# Side-chain replacements in a nanobody against a DUF7907 protein

The starting design is a 119-residue nanobody modelled against a DUF7907 domain-containing protein from Friedmanniomyces, which it meets with all three CDRs. None of these binders was made or assayed, so all structures and binding effects are predictions.

Target sequence: MKSIATLCLTLLAFAIGSHAQDYNQSASFYLNLLSSDPYLNGTGLVPCHTGAAIENLCSAAILNQTQALYGPFQFNTSTEAATANTPNSTAGQMGVLTYLLRGSNFNESEALRMDFGYTSNMANPFFMPGNEELMVAFDSNDQLNLPVYTDTGYAPLYRWYLCNNSYYYKYRSIAWVIGSGAPDDASCCPVGIYRTWV

Starting nanobody: QVQLVESGGGLVQAGGSLRLSCTASGRTSGILAMAWFRQAPGKEREFLATVTWSGGSTYYMDSVKGRFTISRDKGKNTVYLQMDSLKPEDTAVYYCTAEVLTRQLTLYWGQGTQVTVSS

Predicted complex (target, then binder):
Amino acid sequence: MKSIATLCLTLLAFAIGSHAQDYNQSASFYLNLLSSDPYLNGTGLVPCHTGAAIENLCSAAILNQTQALYGPFQFNTSTEAATANTPNSTAGQMGVLTYLLRGSNFNESEALRMDFGYTSNMANPFFMPGNEELMVAFDSNDQLNLPVYTDTGYAPLYRWYLCNNSYYYKYRSIAWVIGSGAPDDASCCPVGIYRTWV
Amino acid sequence: QVQLVESGGGLVQAGGSLRLSCTASGRTSGILAMAWFRQAPGKEREFLATVTWSGGSTYYMDSVKGRFTISRDKGKNTVYLQMDSLKPEDTAVYYCTAEVLTRQLTLYWGQGTQVTVSS
């Protein structure tokens, strides 16, 4: 059973669903690039279609209107996730990054996940429905990181890059570098990712 | 849980070679990358090289590039560090690491193996 079975009051709260919300959802926000390239710095990141209900995280600067799914995003945390994050971590509270995909007759909350490459050191964050979510955090400067657990607690990793992706459409999309090295793909430039509240 | 055990350290003369091994055991299915670090007395730990587990992509710091070679054998859950043209300044405790992902990323460290390079 998903951990919390928490319970319970949900029977009555069918209204409120406090048990059905085992998570605390943040206010809505956008994501923006932090970059030494002045043409990229401060520009937005948006979900971009790469498959049925599957979206990468793309630079908004080069998408046409039919390719972009505009935010905003939310960040979901739980009491259990909060206590698993060590109190002295500079990574921030751990949680799940989501956005709401709007369909013609349904809406679907999609969570951030990671697709790890088989032939390179690059991984691609993507959004998809379901429960297998990647745990990430926003630090005290609202910068997105992937916390790494060590014997002394969690520490933030900032291994985000913006890379050319010319598979079906020409996107520039966020990638994560696996391990401590530089990206295999020469098109990649290092970026930070920060949230800005709606 | 993942355990990492290094081996192959020892005493070697300058100009010589040494091969370190590190074997991962336990819940190893989520290994994304393994790496070697070293720490000389009184110094901070220094990253040396990494290899991605699935793709085999390698990366080296300039201080060892051309002298050290990282490789892995997925069947044995083992990463290697071939160290050639060793110098006295390579004297350190060498540590193996593994980055392992389930829903959360965890960094595991081995206990380390001593490498001493004499004149």

Numbering is sequential along each chain. CDR1 touches target F116, CDR2 lies against the target loops bearing Y118 and G181, and framework F47 rests on target S180. CDR3 forms backbone hydrogen bonds with target M135 and Y149 and salt bridges with target E133 and R159. All replacements are in the binder, and each candidate derives from the current lead, initially the starting design.

## The CDR3 contacts and their surroundings

The first candidate is L32I/L107F. Binder L32 touches target F116, while L107 contacts target Y149 and T150. With both replacements, predicted binding holds about steady, and the lead is unchanged. I32 adds target I178, whereas F107 keeps its backbone bond to Y149 but loses T150, so the effects may cancel.

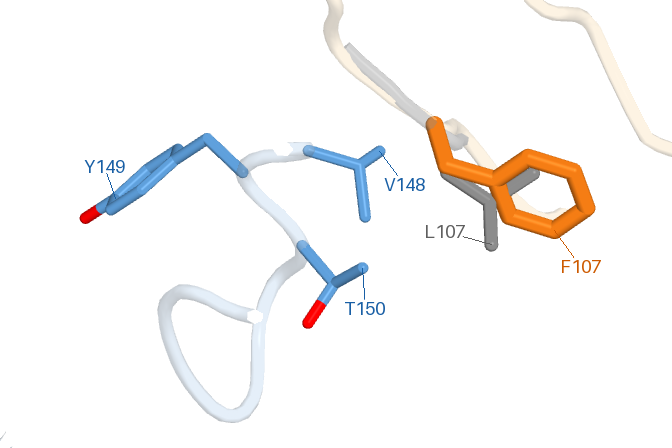
L107F beside target V148, Y149 and T150, with the old side chain gray, the new one orange and the target blue. Each close-up shows one of several predicted models, with close polar atoms joined by dashes; the text follows the consensus of the predictions, so the two can differ.

S54Q/L105R changes a serine touching target Y118 and a leucine lying against target L146 and V148. Its predicted affinity comes out far behind the current lead. No reliable pose emerges, possibly because arginine brings charge into a nonpolar patch.

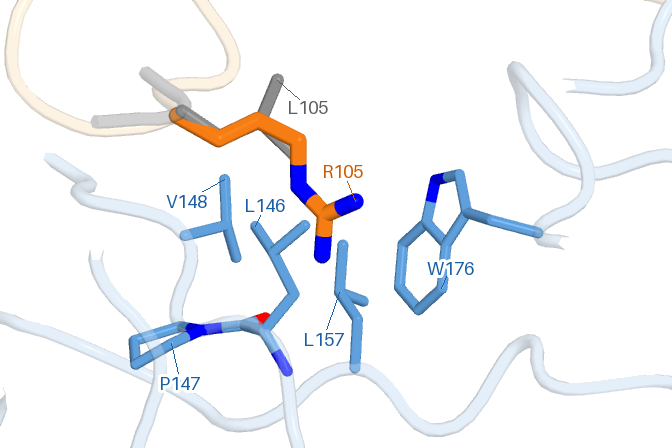
L105R overlaid on the earlier pose, near target L146 and V148.

E99I replaces the glutamate paired with target R159. The binder is expected to grip far more loosely. It adopts a different pose, with I99 against target A52 and target L101, suggesting that the salt bridge helps set the orientation.

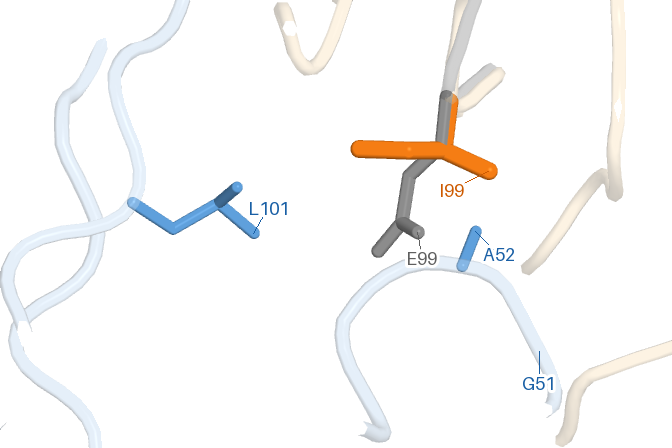
E99I near target A52 and L101, with the old binder overlaid on the new pose.

In T52S/R103L, the original threonine touches target N121 and I178, and the arginine engages target E133 and M135. Predicted affinity is severely compromised. The binder shifts, leaving S52 and L103 grazing target T50 and L69. Loss of the E133 salt bridge is a plausible cause.

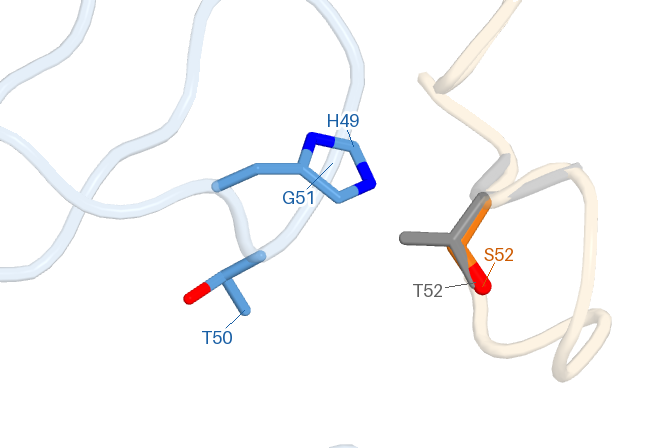
T52S near target H49 and T50, with the old binder overlaid on the new pose.

A33S/R103L/L105W alters an alanine just reaching target I178 and G179, along with the partners of target E133 and V148. Modelled binding is far weaker than for the current lead. There is no dependable pose, and lost charge pairing or tryptophan's bulk could each contribute.

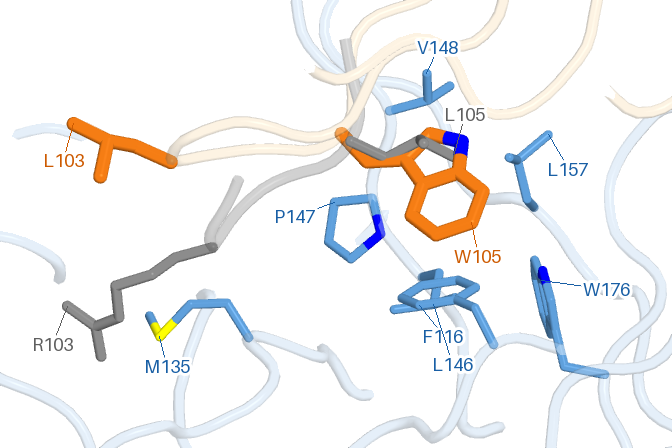
L105W and R103L with target M135, L146 and V148.

R103N/Q104I replaces the same arginine and a glutamine that touches target M94 and M135 and hydrogen-bonds to target Y154. Its effect is to reduce predicted binding. I104 lies against M94 and Y154, but N103 only brushes M135. The loss of its salt bridge and backbone bond probably matters.

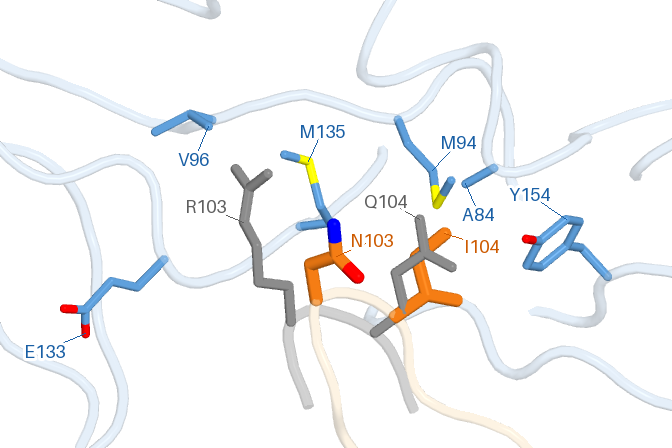
Q104I and R103N with target M94, E133, M135 and Y154.

## CDR1 and CDR2 at the Y118 loop

G55A/S57I changes a glycine with a backbone hydrogen bond to target Y118 and a serine bonded to target D184. Introducing the pair gives tighter predicted binding, and it becomes the current lead. A55 contacts target Y118, T119 and S120, while I57 contacts target S120, N121 and D184. Broader packing appears to outweigh the lost hydrogen bonds, although neither replacement is isolated.

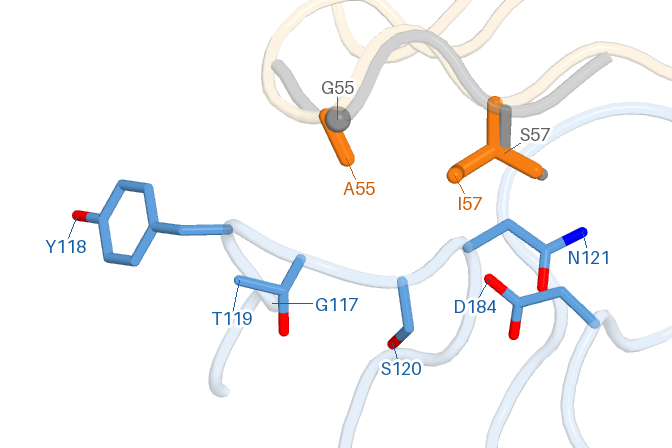
S57I and G55A with target Y118, S120, N121 and D184.

L32Y enlarges the residue resting on target F116. Its computed affinity comes out ahead, and it is carried forward. Y32 keeps F116, reaches target I178 and hydrogen-bonds to target W176, so a ring with a polar tip seems to suit this site. Elsewhere, binder L101 gains target M114 and R103 gains target E132, while Q104 loses its bond to target Y154.

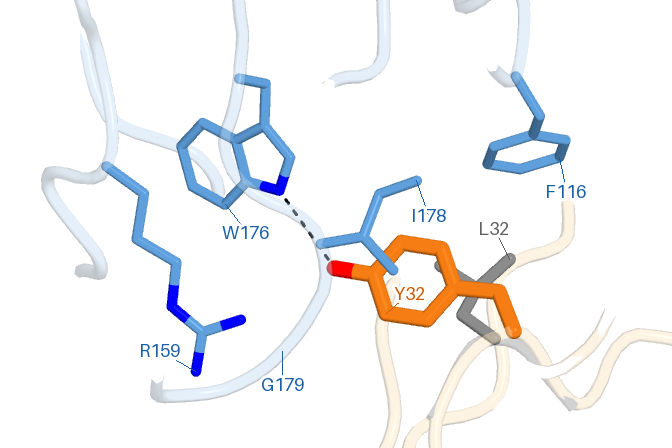
L32Y with target F116, W176 and I178.

## The G181 loop and the CDR3 site

T50K/R103Y replaces a threonine skimming target G179 to G181 and the arginine engaging target E132, E133 and M135. The binder is predicted to hold much more loosely than the current lead. No credible pose is found. Tyrosine cannot supply the salt bridge, and lysine may crowd the loop.

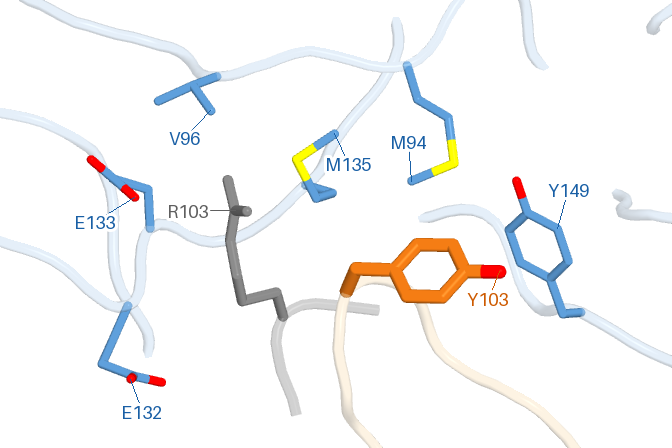
R103Y overlaid on the earlier pose, near target E132, E133 and M135.

Y32R/A33G removes the ring contacting target F116, W176 and I178, and the methyl group near target G179. Predicted affinity is compromised. The pose changes, bringing R32 against target H49, perhaps because arginine fits the original nonpolar site poorly.

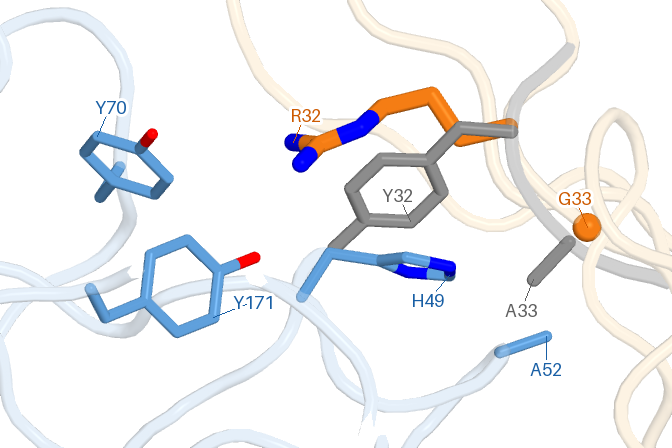
Y32R and A33G near target H49 and A52, with the old binder overlaid on the new pose.

S54P/Y59E alters a serine now only brushing target Y118 and a tyrosine lying over target G181 and A182. With both in place, modelled binding is far weaker. P54 contacts Y118, but E59 retains only G181. Lost ring coverage, a negative charge near target D184 or backbone strain from proline could be responsible.

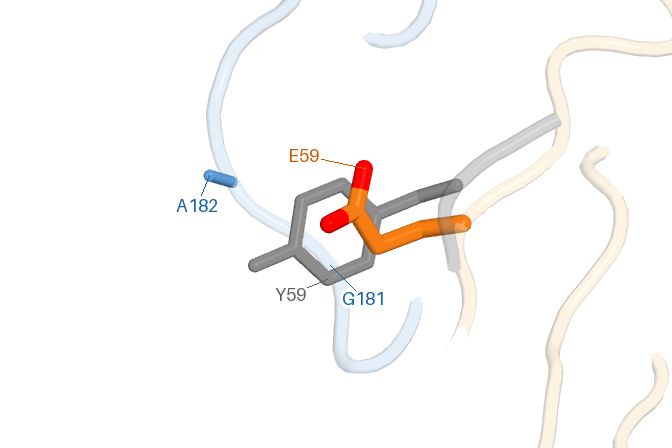
Y59E with target G181 and A182.

R103L/L105M changes the arginine paired with target E133 and the leucine against target L146 and V148. It sharply reduces predicted binding, leaving no trustworthy pose. Methionine is a mild substitute for leucine, so suspicion falls more on the missing arginine.

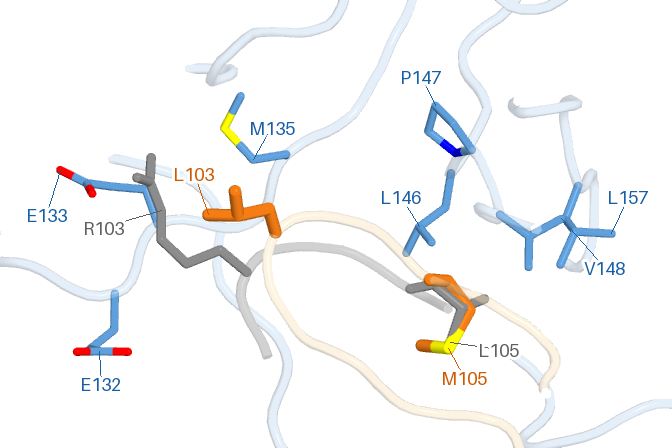
L105M and R103L overlaid on the earlier pose, near target E133, M135 and V148.

Y32L/L105P replaces the tyrosine bonded to target W176 and the leucine whose backbone pairs with target Y149. The predicted result is much looser binding, without a settled pose. The reversion presumably gives up the tyrosine's contacts, and proline, lacking an amide hydrogen, may disrupt the backbone pairing.

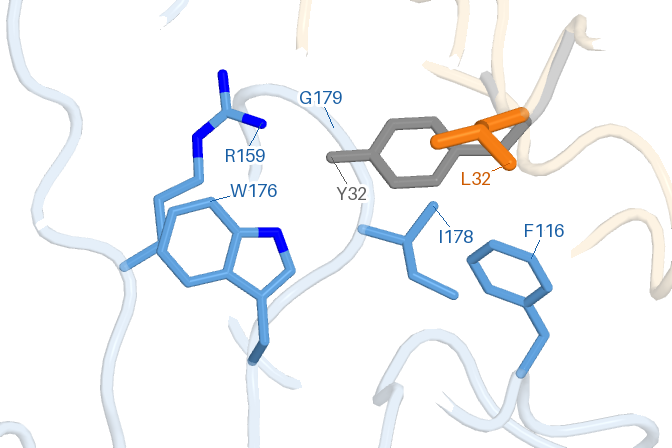
Y32L overlaid on the earlier pose, near target F116, W176 and I178.

Y59N changes only the ring covering target G181 and A182. Its computed affinity falls behind the current lead. N59 keeps G181 and hydrogen-bonds to the A182 backbone, which apparently does not repay the loss of a flat aromatic surface.

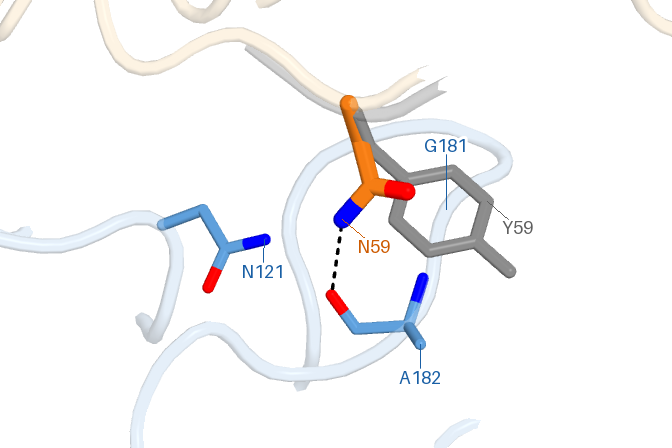
Y59N with target N121, G181 and A182.

## CDR2 and CDR3 together

T52S/S54M/Q104T alters residues that respectively touch target N121 and I178, graze target Y118, and contact target M94 and M135. The binder is expected to grip more tightly, and this candidate becomes the current lead. S52 and T104 keep those partners, while M54 settles against target F116 and Y118. Binder Y32 trades its bond to target W176 for one to the D115 backbone, A33 closes on target I178, and L101 leaves F116. Methionine's packing against the aromatic rings may help, but the three contributions cannot be separated.

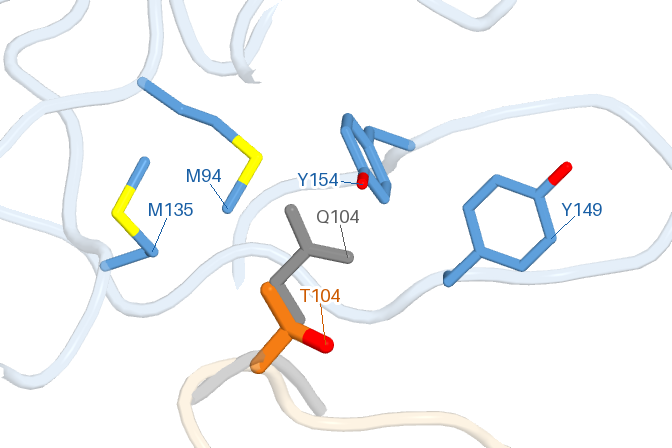
Q104T with target M94, M135 and Y154.

I57N/L105R replaces the isoleucine against target S120, N121 and D184 and the leucine against target L146 and V148. Predicted affinity is heavily compromised. No reliable pose results, plausibly because two nonpolar packing residues become polar or charged.

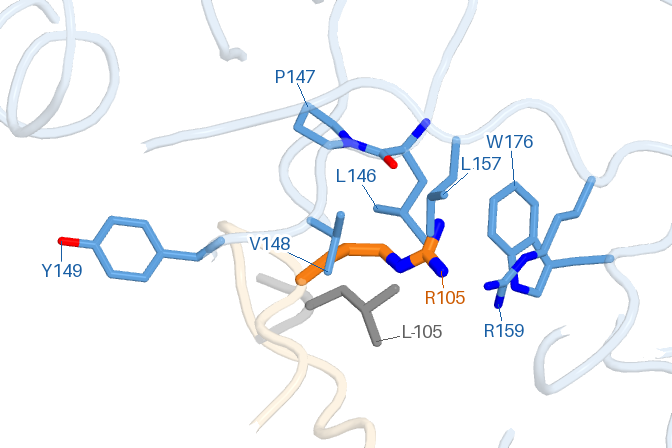
L105R overlaid on the earlier pose, near target L146, V148 and Y149.

L101A/T104R changes a leucine touching target M114 and a threonine touching target M94 and M135. Modelled binding is far weaker than for the current lead. The binder shifts, with A101 just reaching target H49 and R104 skimming target L69 and Y70. Lost packing and a long, charged side chain beside the methionines may both unsettle CDR3.

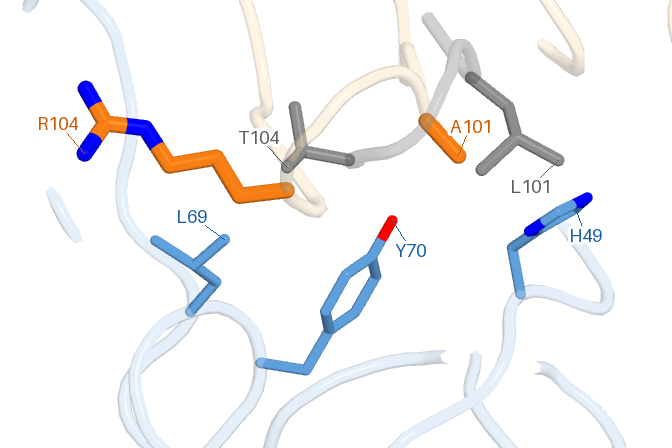
T104R and L101A near target H49, L69 and Y70, with the old binder overlaid on the new pose.

## The whole interface

The best design carries L32Y/T52S/S54M/G55A/S57I/Q104T. It is predicted to bind far better than the starting design, and its interface is modelled with confidence.

Final nanobody: QVQLVESGGGLVQAGGSLRLSCTASGRTSGIYAMAWFRQAPGKEREFLATVSWMAGITYYMDSVKGRFTISRDKGKNTVYLQMDSLKPEDTAVYYCTAEVLTRTLTLYWGQGTQVTVSS

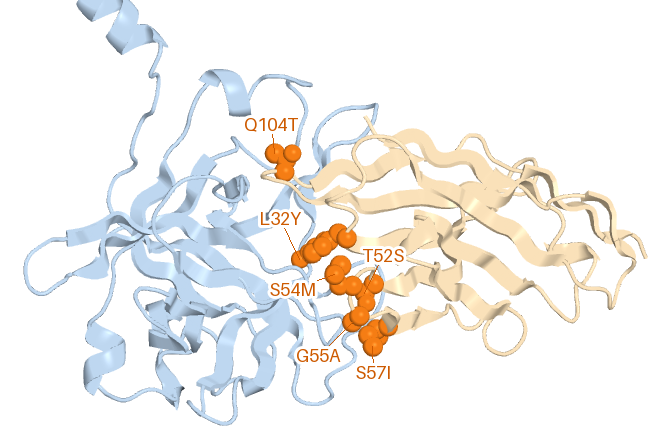
The final complex, with the target pale blue, the binder pale orange and the replaced side chains as orange spheres.

The predictions favor a largely conserved CDR3. Binder E99 and R103 pair with target R159 and E133, L101 and L105 cover nonpolar patches, and the backbone bonds to target M135 and Y149. Of these binder residues only E99 is replaced alone, so evidence for the others comes from combinations.

In CDR1 and CDR2, the predictions favor fuller packing: tyrosines at binder positions 32 and 59, alanine at 55 together with isoleucine at 57, and methionine at 54 in combination with serine at 52 and the CDR3 threonine at 104. They disfavor removing either salt bridge or either tyrosine ring, as well as combinations that put charge, extra bulk or proline at 105, or that shorten 101 while placing arginine at 104.